Reading a minibinder's interface with a DUF2062 protein

The target is a DUF2062 domain-containing protein from Symbiodinium, and the sequence used here may be just one domain of it. Its binding site is a largely helical, largely nonpolar surface with adjoining loops and some polar and charged residues.

Target sequence: MSLQCFRRQMRCLRQEGVRTWCQRHIDIHLIQPAREMTRQQVIVSAGVGFWGGLFPVPPCTMPATLFCITMYSAGVPKMQRFSLPMASVAVIINELSLPADLAMMPCFIMLGQSAYRSITGEDLAPCSEILKNIQAKPVETLRHFSTSFGLGIAVWTLTTPLVLGKIRVFGALSRLC

Starting binder: GGHHSFHDFVRRTNFILFEYFEEVMAEYEELRRANADGDDDEDLRLLIEKFFKYLRLAAKALQ

Backbone model:
């Protein structure tokens, strides 16, 4: 069961230390799967995982990555769709992208707020207020400023087809080398 | 202090959801292999089904 697996992982973390656990986790879920993959597959999976990892609601980047996998797969033939090794790479890149996600979250939110102001004339609470509160009360801040996070999600979602298209092209170009 | 950082909250949430992500992708891969003669539309339907299963699992796990 998933709960027993989670408890086992936490027990291993305490026993072997954070560094050793991270090295083993990366080896099992990134390095070993990548050895089974073509260059194009690595580039596509890493790109999709990174973009999903930039989703402007950081606790939800895993669902966002699976959404990106699904959307990418809808635009390619069955043979080019994500395999299990590609999904593993995407998830690890998603996990490694957290610093970039936190840096880009204000950008998505501010763009969404700017568009909202242009359409409705109404100003929303400044992003600096959100950033102040997110550290102390993350769940309450997500709920209280839900409109602003929703606008950030909208910007990210509308940008996603363009980004996935660029990842597809870059992946295809990597085959020519 | 006695309050966890937002970074730690995000990491714990992703740690819980990681196993479900791997689980649904493994199921998709297995179904895709079992339906190797299926067309592109059938394969996409399988993937979309697993995406929604993942959302349900994630919602339950985070309650």
């Amino acid at each position: 069961m998933s709960l027993q697996c989670f408890r086992r992982q936490m027990r291993c973390l305490r026993q072997e230390g954070v560094r050793t656990w991270c090295q083993r986790h990366i080896d099992i879920h990134l390095i070993q799967p990548a050895r089974e993959m073509t260059r194009q597959q690595v580039i596509v999976s890493a790109g999709v995982g990174f973009w999903g990892g930039l989703f402007p609601v950081p606790p939800c980047t895993m669902p966002a990555t699976l959404f990106c996998i699904t959307m990418y797969s809808a635009g390619v033939p069955k043979m080019q769709r994500f395999s299990l090794p590609m999904a593993s790479v995407a998830v690890i890149i998603n996990e490694l992208s957290l610093p970039a996600d936190l840096a880009m979250m204000p950008c998505f939110i501010m763009l969404g707020q700017s568009a909202y102001r242009s359409i409705t004339g109404e100003d929303l609470a400044p992003c600096s207020e959100i950033l102040k509160n997110i550290q102390a009360k993350p769940v309450e801040t997500l709920r209280h400023f839900s409109t602003s996070f929703g606008l950030g999600i909208a910007v990210w979602t509308l940008t996603t087809p363009l980004v996935l298209g660029k990842i597809r092209v870059f992946g295809a170009l990597s085959r020519l080398c | 202090g006695g309050h966890h950082s937002f970074h730690d909250f995000v990491r714990r949430t992703n740690f819980i959801l990681f196993e479900y992500f791997e689980e649904v992708m493994a199921e998709y891969e297995e179904l895709r292999r079992a339906n190797a003669d299926g067309d592109d539309d059938e394969d996409l339907r399988l993937l979309i089904e697993k995406f929604f299963k993942y959302l349900r699992l994630a919602a339950k796990a985070l309650q």

The 63-residue binder has two helices joined by a loop. Each step alters the best design so far, called the parent, and is compared with it. Every structure and binding effect here comes from computation, not measurement.

Binder R32, in the first helix, hydrogen-bonds to the backbone of target F82. What does R32N do?

Prediction: It is expected to hurt badly. No reliable bound arrangement emerges, so new contacts cannot be described. Asparagine may be too short to reach the target's loop. The starting design remains the parent.

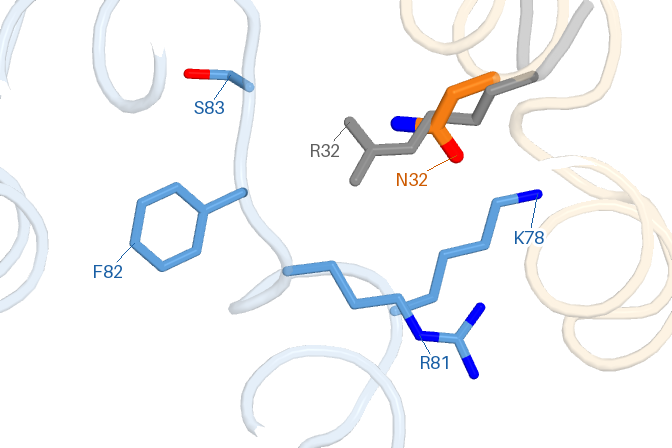
R32N near target K78, R81, F82 and S83, with the old side chain gray, the new one orange and target residues blue. Here and below, any dashes link polar atoms that lie close in one sampled model; the discussion ignores those that don't recur across predictions.

Binder F6 nestles among target P58, P59, L102, I134, Q135 and P138, while binder R11 has no lasting contact. How does F6Y + R11K fare?

Prediction: Computed binding goes down. Y6 gains a backbone hydrogen bond with Q135 but loses P59 and P138, and K11 stays clear. The added hydroxyl may suit this nonpolar patch poorly, though neither substitution is tested alone.

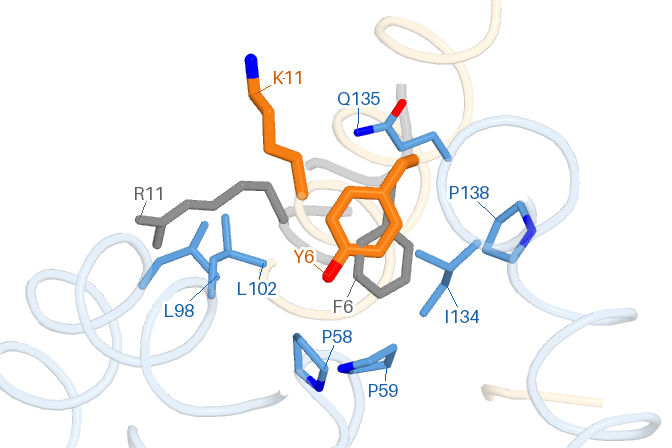
F6Y + R11K with target P58, P59, L102, I134, Q135 and P138.

In the second helix, binder D40 bonds with target K78 and R81, and binder L44 rests on target A74. What follows from D40S + L44F?

Prediction: The pair comes out far behind. S40 keeps only a backbone hydrogen bond to K78, F44 spreads onto target T70, and binder A36 loses its bond to K78. A loosened hold on the target's loop is plausible, and either substitution could cause it.

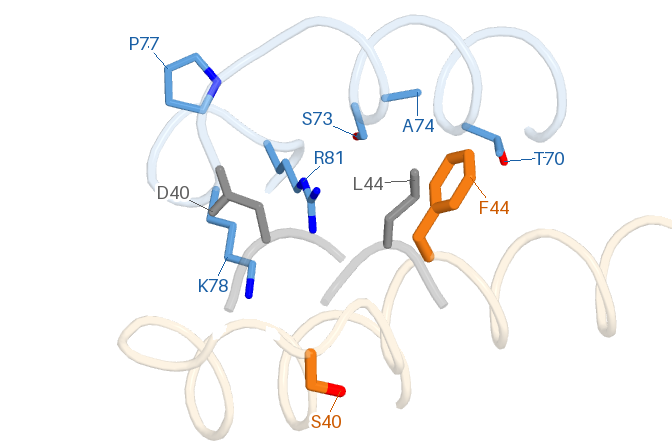
D40S + L44F with target T70, A74, K78 and R81.

Binder N14 only grazes target P58, P59, T61 and M62. In the binder's loop, the backbone of A36 hydrogen-bonds to target K78. What about N14R + A36P?

Prediction: This step is expected to help, and it becomes the parent. R14 lies against P59, hydrogen-bonds to target P58, T61 and N94, and forms a salt bridge with target E95. P36 keeps the bond to K78. Arginine's reach and charge offer a likely explanation, but proline could also contribute by stiffening the loop.

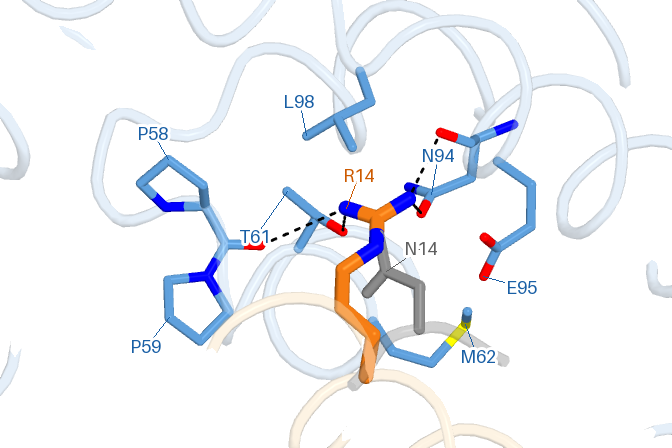
N14R with target P58, P59, T61, N94 and E95.

Binder A26 sits at the very edge of target L84. Does A26M change anything?

Prediction: Computed binding stays about level. M26 does lean on L84, but this peripheral contact apparently adds little. The parent is retained.

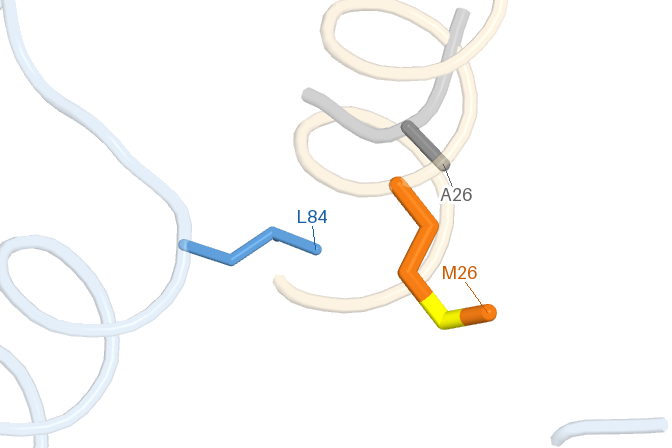
A26M beside target L84.

Binder M25 lies against target A87. What happens with M25L?

Prediction: It is predicted to be harmful. L25 meets target L84 instead, the binder shifts, and binder L17 and F21 lose some nonpolar contacts. New salt bridges, including binder R14 to target D101, do not compensate. Branched leucine may fit less well than slender, flexible methionine.

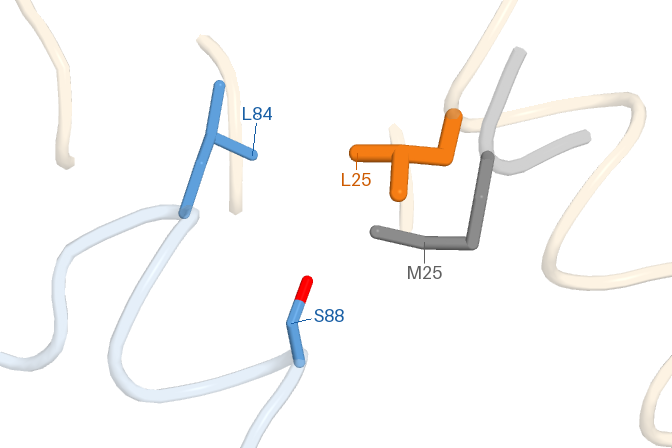
M25L near target L84 and S88, with the old binder overlaid on the new pose.

Binder E19 makes no regular contact, and binder Y28 brushes target R81 and F82. How does E19Y + Y28W compare?

Prediction: The pair is expected to be harmless, but no better, and is not kept. W28 settles on F82, Y19 remains unengaged, and binder D40 loses touch with target P77. The extra aromatic surface brings no evident net gain.

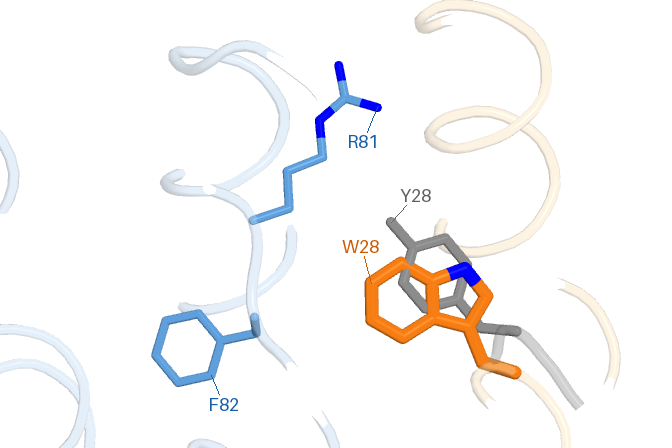
Y28W beside target R81 and F82.

Binder F15 has no consistent partner, whereas binder L17 sits on target P63. What does F15W + L17N do?

Prediction: Computed binding goes down sharply. W15 finds no partner either, N17 touches target M62 instead of P63, and binder R14 slips off target P59. A polar amide on this nonpolar surface is the likelier cause, although the substitutions come together.

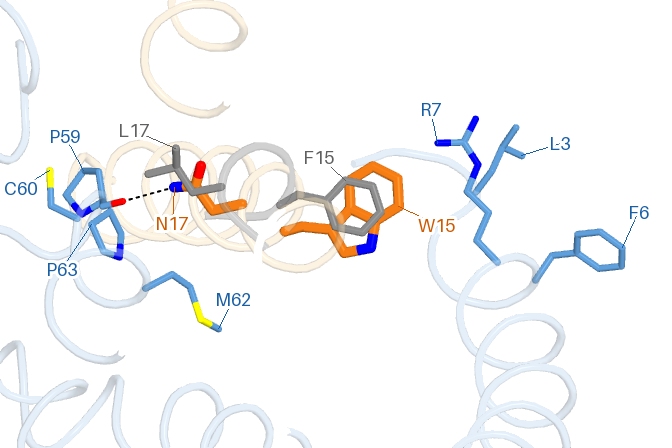
F15W + L17N with target F6, P59, M62 and P63.

Binder V24 just reaches target L66, and binder R32 hydrogen-bonds to the backbone of target K78 and F82. Where does V24P + R32F land?

Prediction: It lands far behind the parent. P24 makes no lasting contact, F32 lies against target K78 and M79 without arginine's hydrogen bonds, and binder D40 and D43 lose contacts with the same loop. Proline also tends to disrupt helices, so either substitution could be responsible.

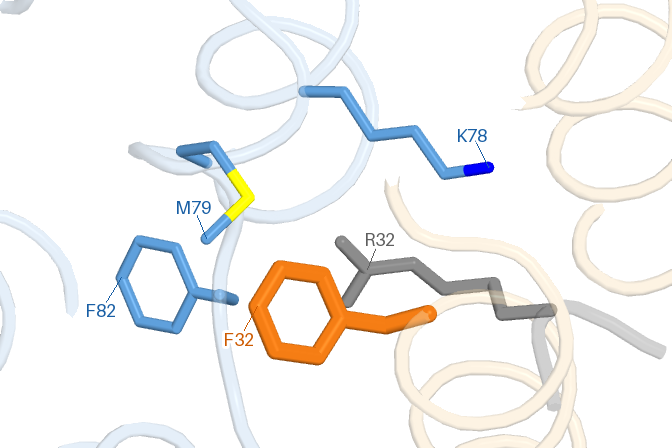
R32F with target K78, M79 and F82.

Binder E22 stays off the target, and D37, in the binder's loop, skims target K78. What comes of E22I + D37E?

Prediction: Computed binding is essentially unchanged, so the parent stays. I22 only brushes target L84, S88 and V91, while E37 has no stable contact. Both positions seem marginal to the interface.

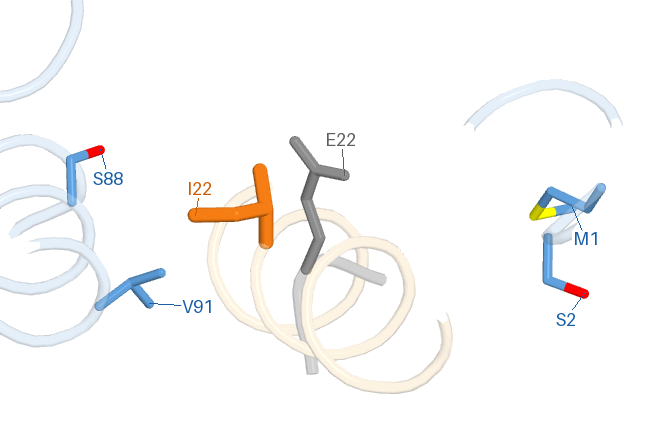
E22I near target S88 and V91.

Binder L44 rests against target S73 and A74. What is the effect of L44D?

Prediction: It is predicted to be very harmful. D44 forms a salt bridge with target R81 but abandons S73 and A74, and binder P36 loses its bond to target K78. The charge pair apparently cannot replace leucine's fit.

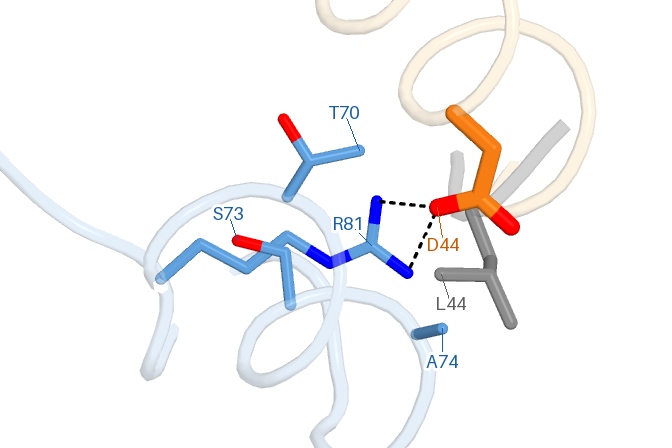
L44D with target S73, A74 and R81.

Binder E29 lies alongside target L84. How does the similarly sized but uncharged E29Q fare?

Prediction: It is expected to hurt. Q29 has no steady partner, the binder shifts, and binder F21 leaves target I69 and A87. Glutamate may help set the binder's position, though its contact with L84 does not explain why charge should matter.

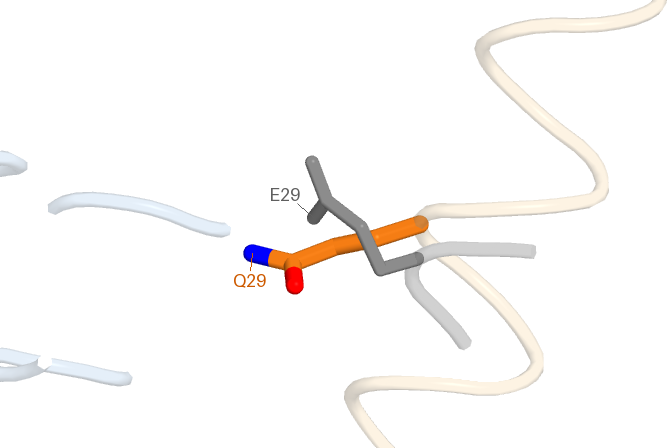
E29Q, with the old binder overlaid on the new pose and no target residue near enough to draw.

In the parent, binder E29 still touches target L84, and binder D40 engages target P77, K78 and R81. What about E29R + D40N?

Prediction: Computed binding falls steeply. The binder moves, with R29 hydrogen-bonding to target H29 and S88, and N40 touching target S83. Binder F21 and M25 both leave target A87. The new bonds seem to come at the cost of nonpolar packing, but the two substitutions' effects cannot be separated.

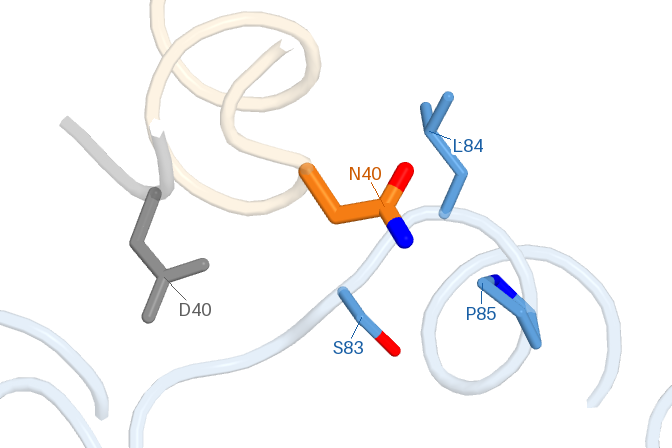
D40N near target S83, L84 and P85, with the old binder overlaid on the new pose.

Return to binder L44, against target S73 and A74. What does removing its side chain with L44G do?

Prediction: The design comes out far behind. G44 leaves both residues and merely grazes target R81. Since glycine and aspartate both fare badly, lost leucine packing is a likely common cause, and both can also weaken a helix.

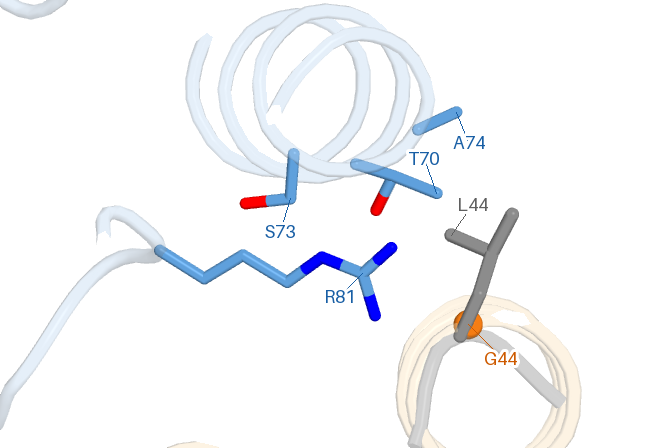
L44G with target S73, A74 and R81.

Consider binder E29 again, next to target L84. How does E29H compare?

Prediction: It is expected to hurt greatly. The histidine finds no lasting contact, the binder shifts, and binder F21 again loses target I69 and A87. Every replacement tried here removes the negative charge and accompanies a shift, suggesting that glutamate favors the parent's placement.

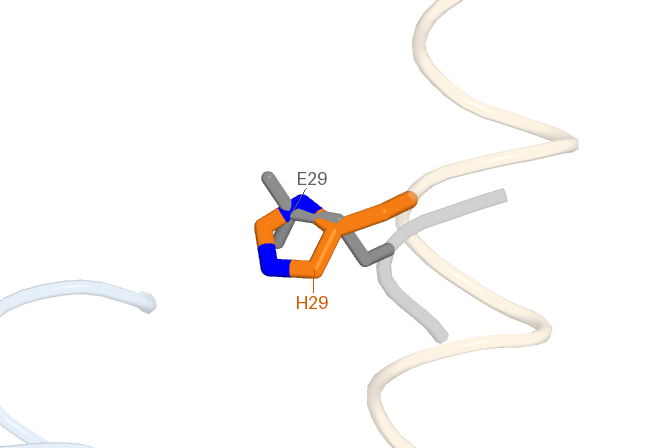
E29H, with the old binder overlaid on the new pose and no target residue close enough to show.

Binder L62, at the end of the second helix, has no persistent target contact. What happens with L62A?

Prediction: Computed binding goes down. A62 is equally unengaged, so the contacts offer no explanation. Leucine might support the binder's own fold.

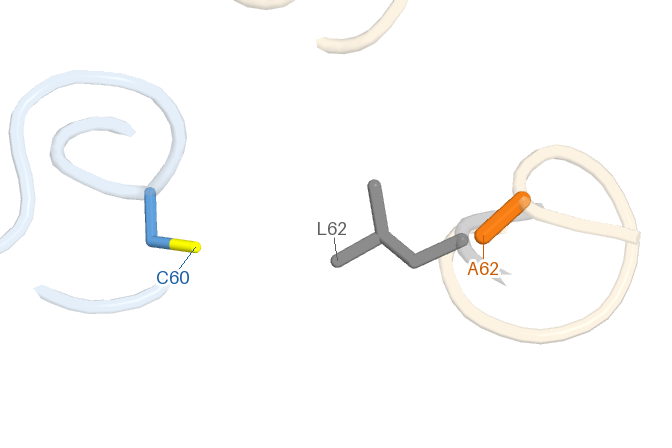
L62A near target C60.

Binder F15 likewise makes no regular contact with the target. What does F15L do?

Prediction: It is predicted to be harmless, with no gain, and is not carried forward. L15 also stays clear, suggesting that this position needs no aromatic ring.

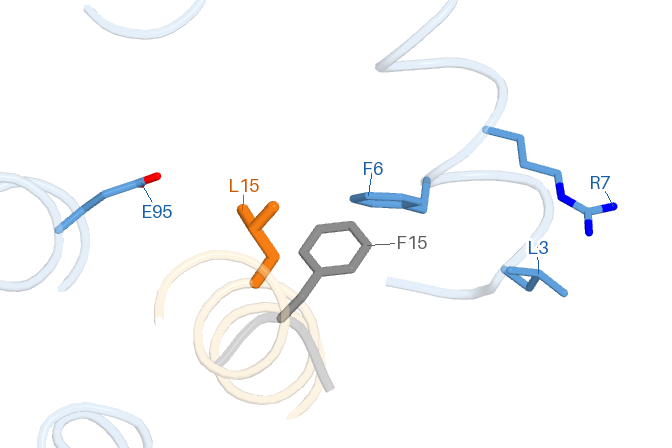
F15L with target L3, F6, R7 and E95.

Binder F18 lies on target M62 and V91. How does F18R fare?

Prediction: It comes out ahead and becomes the parent. R18 keeps those contacts and adds a salt bridge with target E95, while binder R14 now pairs with target D101 and rests on T61 and L98. Arginine's hydrocarbon stem probably stands in for the ring while its tip complements the nearby acid.

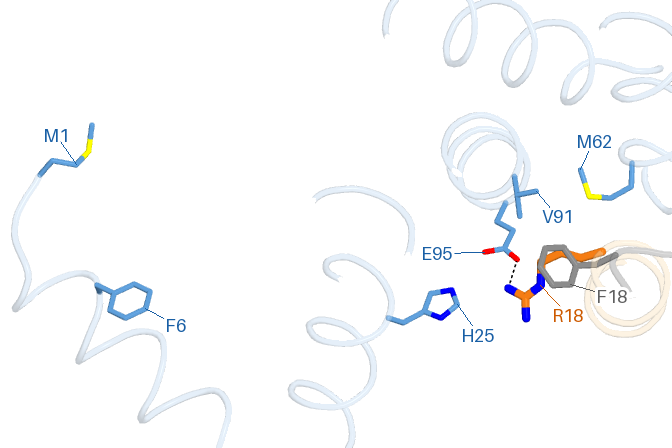
F18R with target M62, V91 and E95.

The best design overall carries N14R + F18R + A36P. Its modelled interface is confident, and its predicted binding is far better than that of the starting design.

Final binder: GGHHSFHDFVRRTRFILREYFEEVMAEYEELRRANPDGDDDEDLRLLIEKFFKYLRLAAKALQ

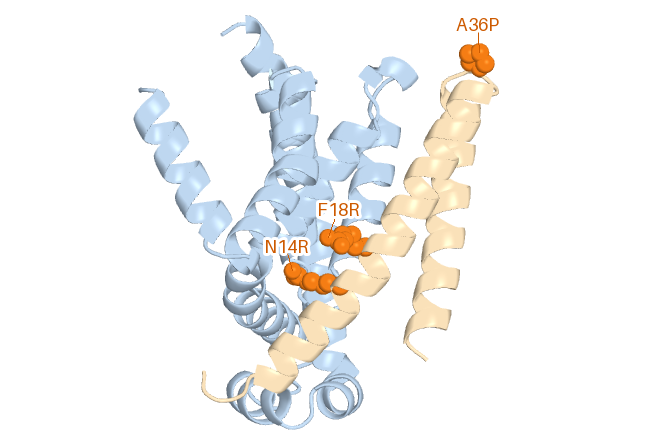
The whole final complex, with the target pale blue, the binder pale orange and side chains that differ from the start as orange spheres.

For this target, the predictions favor a nonpolar face with long positive side chains placed by the target's acids. Binder R14 reaches target D101 and a cluster of hydrogen-bond partners, and binder R18 reaches target E95. Only the benefit of R18 is shown in isolation.

The nonpolar face includes binder F6 against target L102, I134 and P138, L17 against M62 and P63, M25 against A87, and L44 against S73 and A74. Binder F9, V10, F21, L47, F51 and Y54 extend it, though they are never varied. At the target's loop around K78 and R81, the predictions favor the long hydrogen-bond donor R32 and the acidic D40 on the binder, with D40 tested only in paired substitutions. They also favor keeping binder E29 and L62, for reasons the contacts leave unclear.

They argue against shortening binder R32, branching M25, putting aspartate or glycine in place of L44, or removing the charge of E29. Paired steps also caution against a polar residue at binder position 17 and proline at 24. Extra contacts at the rim bring little predicted gain, and a new salt bridge does not appear to repay lost packing.